# Substitutions in a minibinder against a bacterial CYTH domain-containing protein

The target is a CYTH domain-containing protein from bacteria.

Target sequence: MGFEKWEPQPEFERFPASVTIVQSRLIRLPSPVASMLRLRGKSSANLYYDKKRKVIGIRALDRKEEGAAKIRQSGKSTSLHVPSFFRSYEIEIPGIKRFHCWYDEKERMAMIDISRPSPRGRPAGT

Starting binder sequence: GLSREEVLERFYEFYSAFMGRFGGEEDEEYFEAAARNLYRAVSERLGEDSEEFRRAAEETARRVREARTQEEGEAIMSEFLAYLKRLIA

All structures and binding outcomes here are computed predictions about the interface, and none has been checked by experiment.

1. Tyr30 to Leu, in the binder's second helix, leaves predicted affinity about the same. The tyrosine rests against target Arg28 and Ser77, whereas leucine keeps no lasting contact, so the ring appears to contribute little in this setting. The starting sequence remains the working design, the best so far, on which each variant is built and against which it is judged.

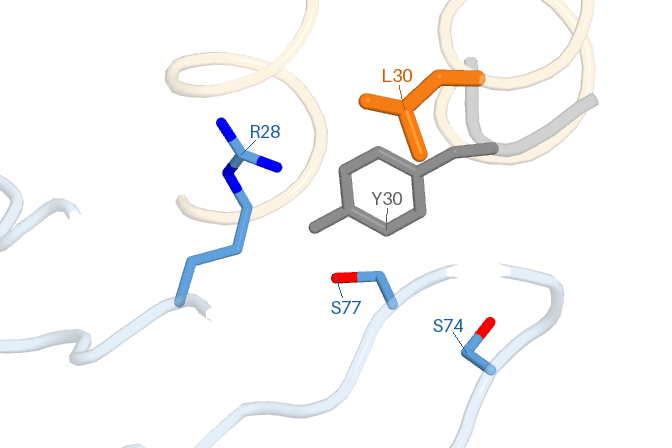
Binder Tyr30 to Leu, with the old side chain in gray, the new one in orange, and target Arg28, Ser74 and Ser77 in blue. The close-ups each come from a single predicted structure, whose polar contacts are dashed; the text goes by what most predictions agree on, which may be fewer bonds.

2. With Tyr12 to His, in the binder's first helix, predicted affinity falls. Tyr12 lies against target Gln23, Arg25 and His81. The variant cannot be placed reliably on the target, so its contacts are unknown, but the smaller, more polar histidine ring probably covers this patch less well. Tyr12 stays.

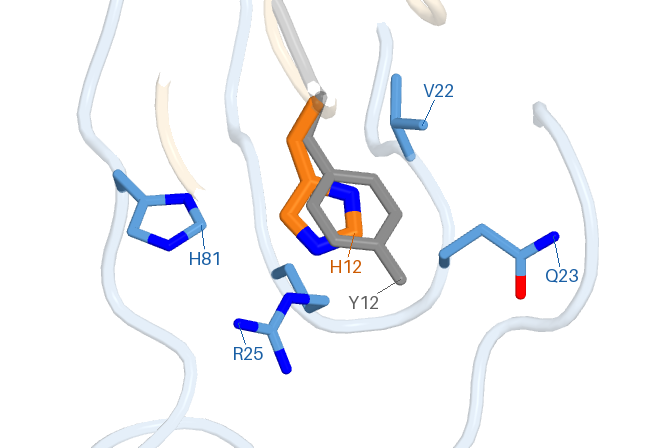
Binder Tyr12 to His, laid onto the earlier design's pose beside target Val22, Gln23, Arg25 and His81.

3. Glu74 to Leu, in the binder's fourth helix, is inferior by the score. The glutamate only grazes target Gly95 and Ile96, yet with leucine the model finds no dependable binding arrangement. Such light contact does not explain the loss, and the substitution is dropped.

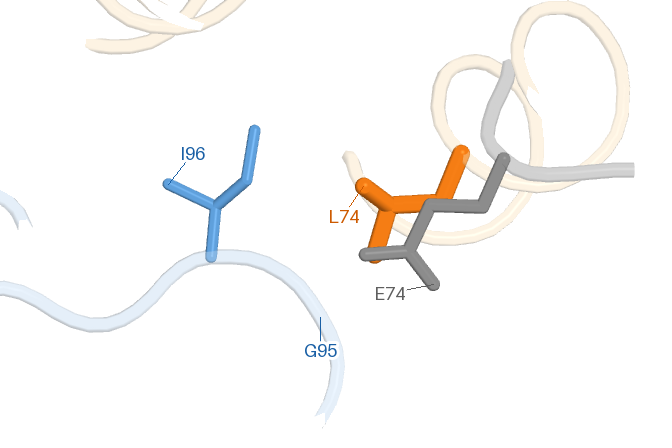
Binder Glu74 to Leu near target Gly95 and Ile96.

4. The variant carrying Tyr15 to Glu, in the first helix, is expected to be a weaker binder. Tyr15 sits against target Val22, Gln23 and Ile96 and forms a hydrogen bond with Gln23. The variant's position is uncertain, but a carboxylate is costly to remove from water and would plausibly suit this largely nonpolar patch poorly. The tyrosine is kept.

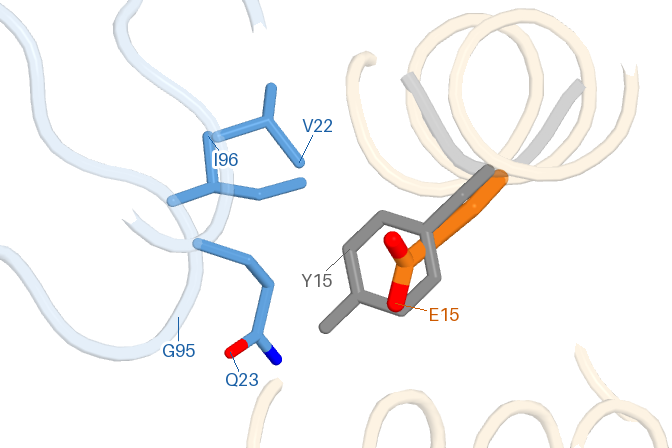
Binder Tyr15 to Glu, superimposed on the earlier design's pose with target Val22, Gln23, Gly95 and Ile96.

5. Predicted affinity is lower when binder Tyr15 to Phe is combined with Glu74 to Arg. Phenylalanine keeps the ring beside target Gln23 but lacks the hydroxyl, while arginine reverses the charge near target Gly95 and Ile96. No trustworthy model of the complex emerges, and the loss cannot be assigned to either substitution. Neither is carried forward.

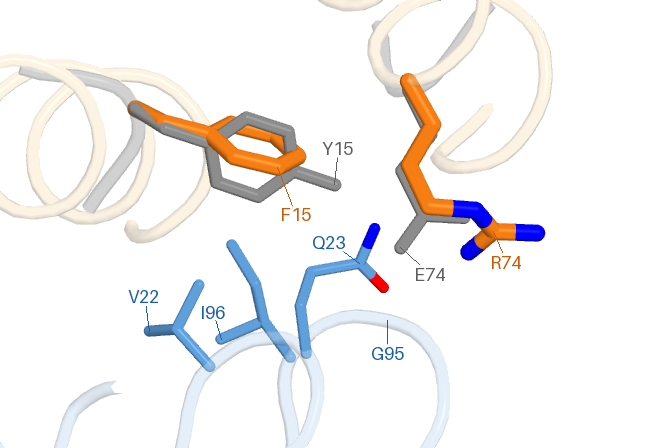
Binder Tyr15 to Phe and Glu74 to Arg, with target Val22, Gln23, Gly95 and Ile96.

6. Glu74 to Ile lowers the binder's predicted affinity. A branched hydrocarbon replaces the acid at the fringe of target Gly95 and Ile96, and the binding mode becomes uncertain. Together with the leucine result, this suggests that the charge or polarity of Glu74 matters more than its slight contact implies. Glutamate remains.

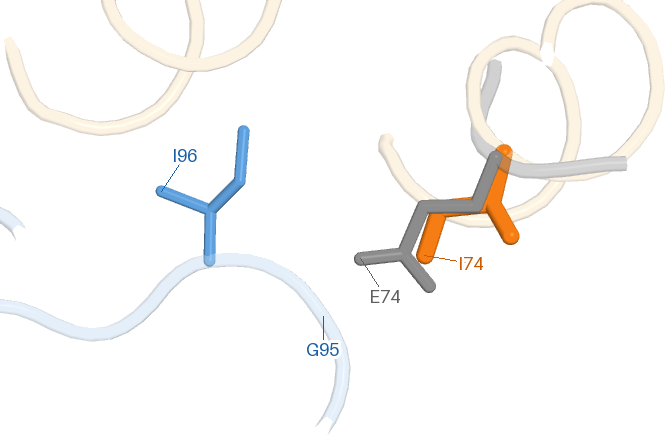
Binder Glu74 to Ile, laid onto the earlier design's pose near target Gly95 and Ile96.

7. For Glu29 to Trp, in the binder's second helix, predicted affinity is lower. Glu29 only brushes target Lys76, and the tryptophan variant has no well-defined placement. Lost attraction to the lysine and the bulk of the indole are both possible causes. The working design is unchanged.

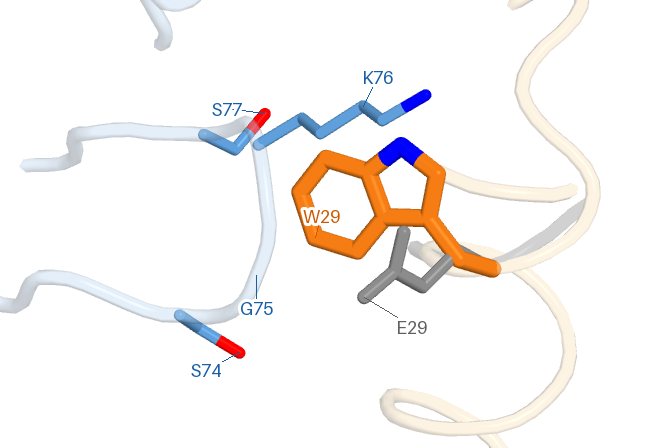
Binder Glu29 to Trp, overlaid on the earlier design's pose beside target Ser74, Gly75, Lys76 and Ser77.

8. Glu13 to Ala, in the first helix, gives what is expected to be a weaker binder. Glu13 lies along target Arg72 and forms a salt bridge with it. A methyl group offers neither that reach nor that charge, which may be why the variant cannot be positioned with confidence. Glu13 is retained.

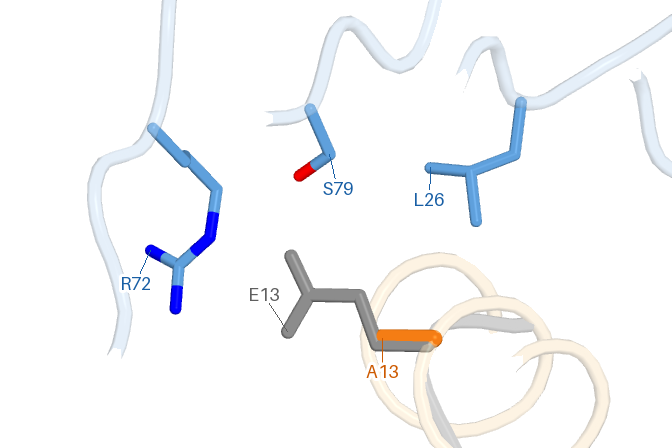
Binder Glu13 to Ala, laid onto the earlier design's pose with target Leu26, Arg72 and Ser79.

9. Predicted affinity falls with Glu25 to Asn, in the loop after the binder's first helix. Glu25 makes a hydrogen bond to target Thr20 and a salt bridge with target Arg28. Asparagine is shorter and neutral, and its contacts cannot be established. At this stage the loop may depend on the glutamate for its hold on the target, and Glu25 stays.

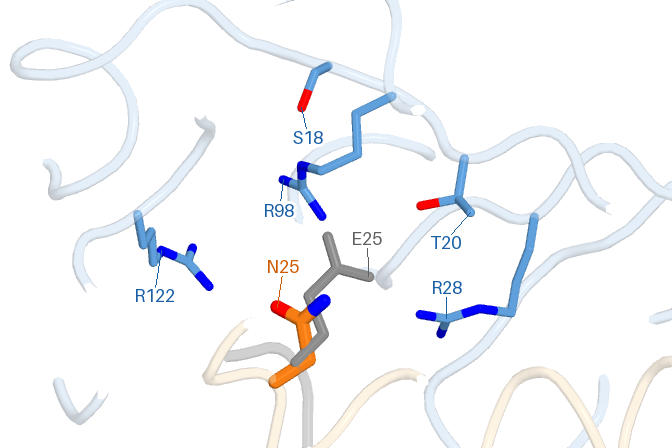
Binder Glu25 to Asn among target Ser18, Thr20, Arg28, Arg98 and Arg122.

10. The binder with Tyr15 to Ile is inferior by the score and is set aside. Its placement is unreliable, although isoleucine is nonpolar like target Val22 and Ile96, which the tyrosine touches. Every replacement tried here has lost ground, phenylalanine only as part of a pair, suggesting that tyrosine's shape and reach matter beyond hydrophobicity alone.

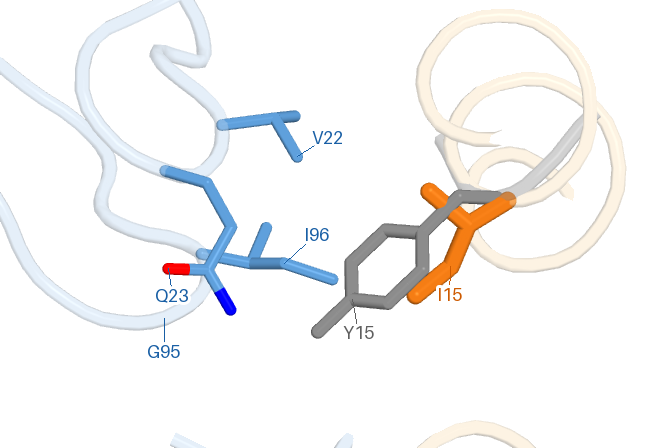
Binder Tyr15 to Ile beside target Val22, Gln23, Gly95 and Ile96.

11. With Gly23 to Leu, at the end of the binder's first helix, predicted affinity rises sharply. Glycine scarcely reaches target Arg98, whereas leucine settles against target Ile96, Lys97 and Arg98, and its backbone hydrogen-bonds to Arg98. Elsewhere, binder Tyr15 gains contact with target Gly95, and binder Asn37 a hydrogen bond to target Ser74. Leucine probably anchors the helix end by covering the isoleucine and the nonpolar portions of its basic neighbors. This variant becomes the working design.

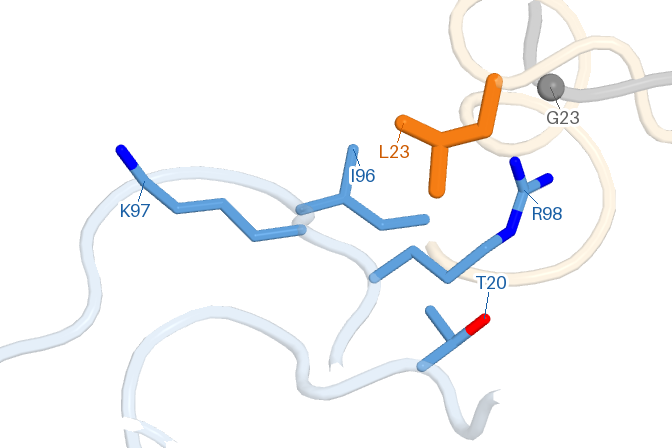
Binder Gly23 to Leu with target Thr20, Ile96, Lys97 and Arg98.

12. Met19 to Phe, one helical turn away, is expected to give a much weaker binder. Both side chains touch target Ile96, but the surroundings change. Binder Tyr12 gains contact with target Val22, while binder Tyr15 and Glu29 lose their packing against target Gly95 and Lys76, respectively, and binder Glu25 loses its hydrogen bond to target Thr20. The rigid ring may force a shift that flexible methionine avoids. Met19 is kept.

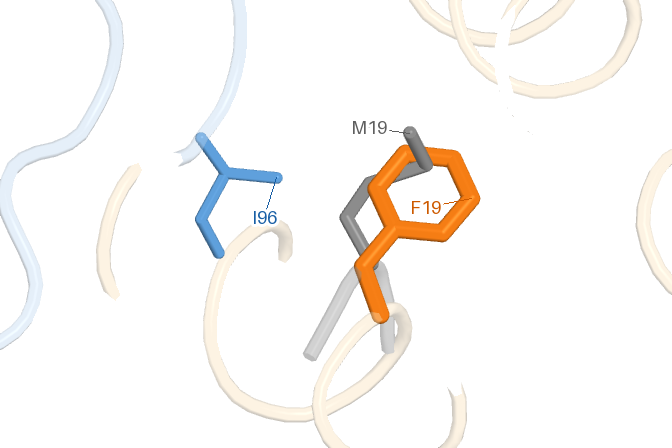
Binder Met19 to Phe next to target Ile96.

13. Predicted affinity is far lower for binder Glu29 to Leu together with Glu74 to Leu. In the working design Glu29 forms a salt bridge with target Lys76, whereas Leu29 has no stable partner. Leu74 meets target Gly95, and binder Tyr15 loses its hydrogen bond to target Gln23. Removing acids plausibly weakens attraction to this basic site, in line with the earlier variants at both positions, though each substitution's share is unknown. Both are discarded.

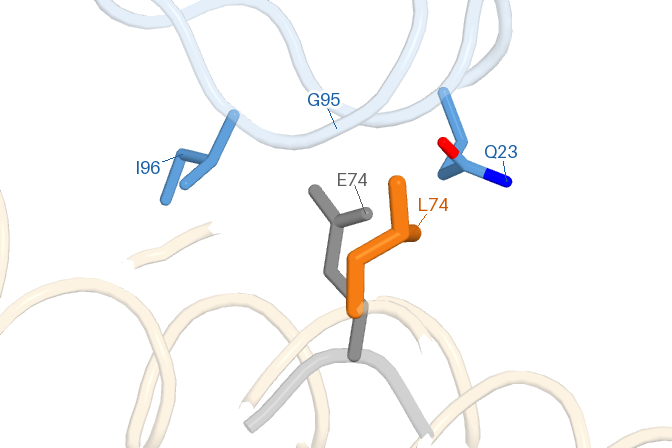
Binder Glu74 to Leu with target Gln23, Gly95 and Ile96.

14. Predicted affinity is higher for binder Ser16 to Ala, in the first helix, together with Leu81 to Glu, in the fourth. Position 16 trades a hydrogen bond to target Arg28 for light contact with target Val22, Arg28 and Ile96. Glu81 just reaches target Gln23, where leucine had no regular contact. Binder Glu9 and Glu74 now meet target Arg72 and Gly95, respectively, although binder Tyr15 loses its hydrogen bond to Gln23 and binder Lys85 approaches the similarly charged target Arg25. Alanine may suit the partly nonpolar patch, and glutamate the basic surroundings, but their effects cannot be separated. Both enter the working design.

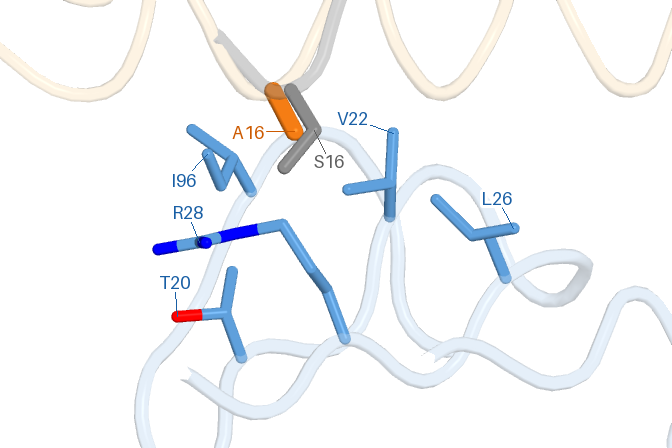
Binder Ser16 to Ala among target Thr20, Val22, Leu26, Arg28 and Ile96.

15. Phe31 to Glu, in the binder's second helix, is superior by the score. Neither residue makes lasting contact with the target, but hydrogen bonds appear between binder Glu74 and the backbone of target Ile96, and between binder Glu81 and target Gln23. The effect seems indirect, perhaps through adjusted helix packing or a more negative overall charge. Glu31 joins the working design.

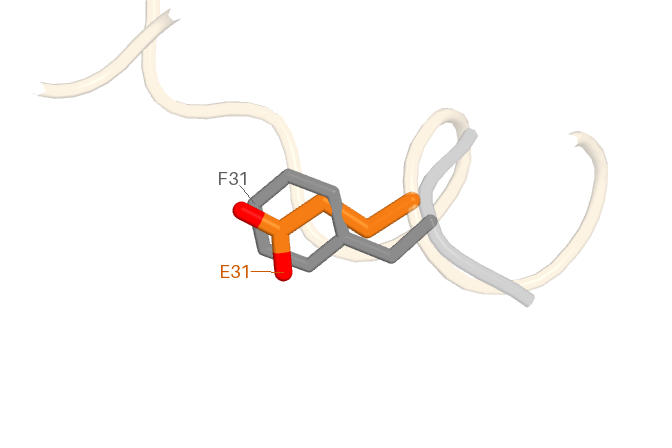
Binder Phe31 to Glu, with no target residue near enough to be drawn.

16. Combining Leu8 to Asn with Glu13 to Gln, both in the binder's first helix, lowers predicted affinity. Position 8 only skims target His81 in either form. Gln13 keeps the contact with target Leu26 and the hydrogen bond to target Ser79, but loses both packing and salt bridge with target Arg72, which pairs with binder Glu9 instead. Binder Arg10 and Leu23 also lose packing contacts, and binder Glu74 its hydrogen bond. As with alanine, the missing charge at position 13 is a likely cause, though Asn8 may contribute. Neither is kept.

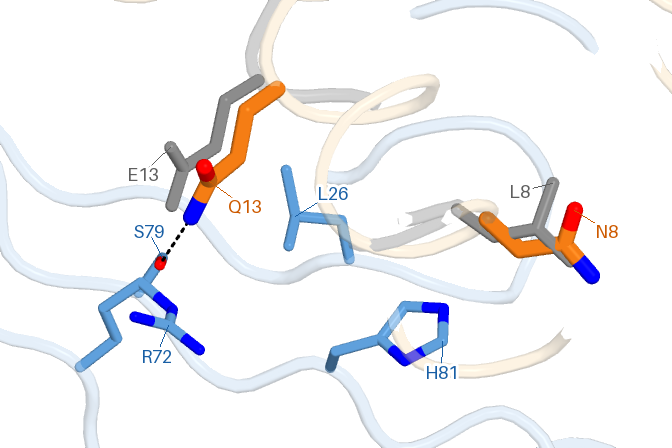
Binder Glu13 to Gln and Leu8 to Asn, with target Leu26, Arg72, Ser79 and His81.

17. Binder Arg10 to Pro, in the first helix, with Glu25 to Ser leaves predicted affinity essentially level. Arg10 lies against the like charge of target Arg72, and Glu25 by now pairs with target Arg98; neither replacement maintains a target contact. Binder Glu5 gains a salt bridge to target Arg25, binder Glu9 takes over Arg72 from Glu13, and binder Asn37 loses its bond to target Ser74. Gains and losses may cancel, and Leu23 may have made Glu25 less necessary. The working design stands.

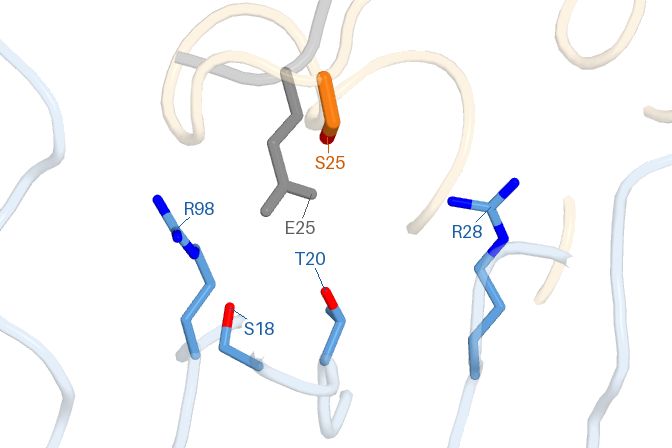
Binder Glu25 to Ser near target Ser18, Thr20, Arg28 and Arg98.

18. Arg10 to Lys with Gly24 to Ser is expected to make a weaker binder. Lys10 keeps a positive charge near target Arg72, and loop position 24 remains at the edge of target Arg122. The Arg72 salt bridge again passes from binder Glu13 to Glu9, and binder Asn37 again loses its hydrogen bond. The previous variant shares those shifts at no net cost, so the contacts do not fully explain this result. The pair is dropped.

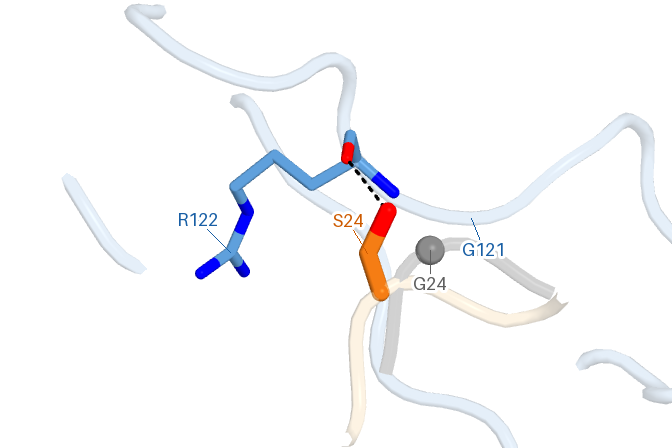
Binder Gly24 to Ser beside target Gly121 and Arg122.

19. With Glu9 to Lys and Arg10 to Lys, in the binder's first helix, predicted affinity falls steeply. Glu9 touches target Arg72 and His81, while Lys9 retains only His81. Lys10 stays against Arg72, and the bond from binder Asn37 to target Ser74 is lost. Reversing a charge beside an arginine is the likeliest cause, although Lys9 is not tested alone. Neither substitution is adopted.

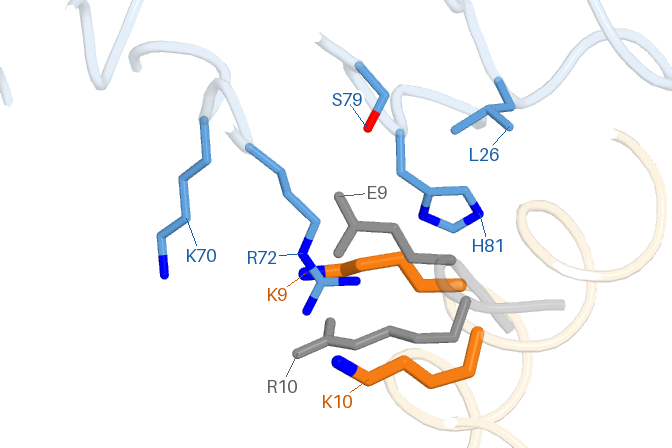
Binder Glu9 to Lys and Arg10 to Lys, with target Leu26, Lys70, Arg72, Ser79 and His81.

The best design overall is variant 15, which carries Ser16 to Ala, Gly23 to Leu, Phe31 to Glu and Leu81 to Glu. Its predicted affinity is far higher than that of the start, and its interface is modelled with confidence.

Final binder sequence: GLSREEVLERFYEFYAAFMGRFLGEEDEEYEEAAARNLYRAVSERLGEDSEEFRRAAEETARRVREARTQEEGEAIMSEFEAYLKRLIA

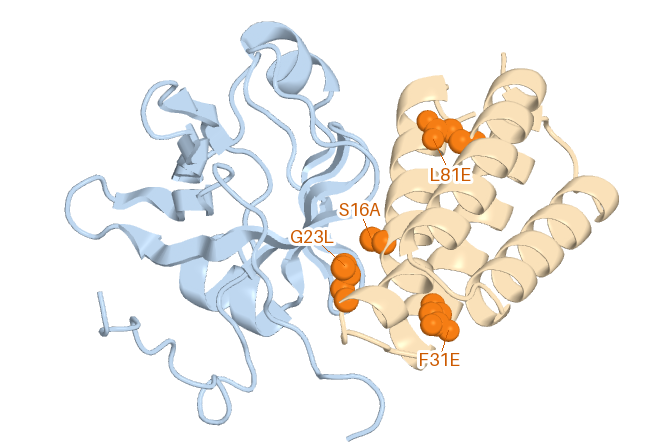
The whole final complex, with the target in pale blue, the binder in pale orange and the side chains that differ from the start as orange spheres.

For this target, the predictions favor a binder whose first helix carries most of the interface. They favor tyrosine at binder position 12, against target Val22, Gln23, Arg25, Leu26 and His81, and another at 15, reaching target Gly95 and Ile96. Flexible Met19 and aliphatic Leu23 of the binder complete the cover around Ile96, with the leucine giving the largest predicted gain.

Around this core, the predictions favor acidic side chains facing a basic surface: binder Glu9 and Glu13 at target Arg72, binder Glu29 at target Lys76 and, less certainly, binder Glu25 at target Arg98. Glutamate is also preferred at binder position 74, beside the target backbone, and at 31, outside the contact area. Binder Ala16 and Glu81 are supported only as a pair, and position 30 tolerates leucine in the starting design. The changes to avoid in the binder, on these predictions, are replacing Tyr12 or Tyr15, placing phenylalanine at 19, removing the charge at 13, putting hydrophobic residues at 29 or 74, and adding positive charge near target Arg72.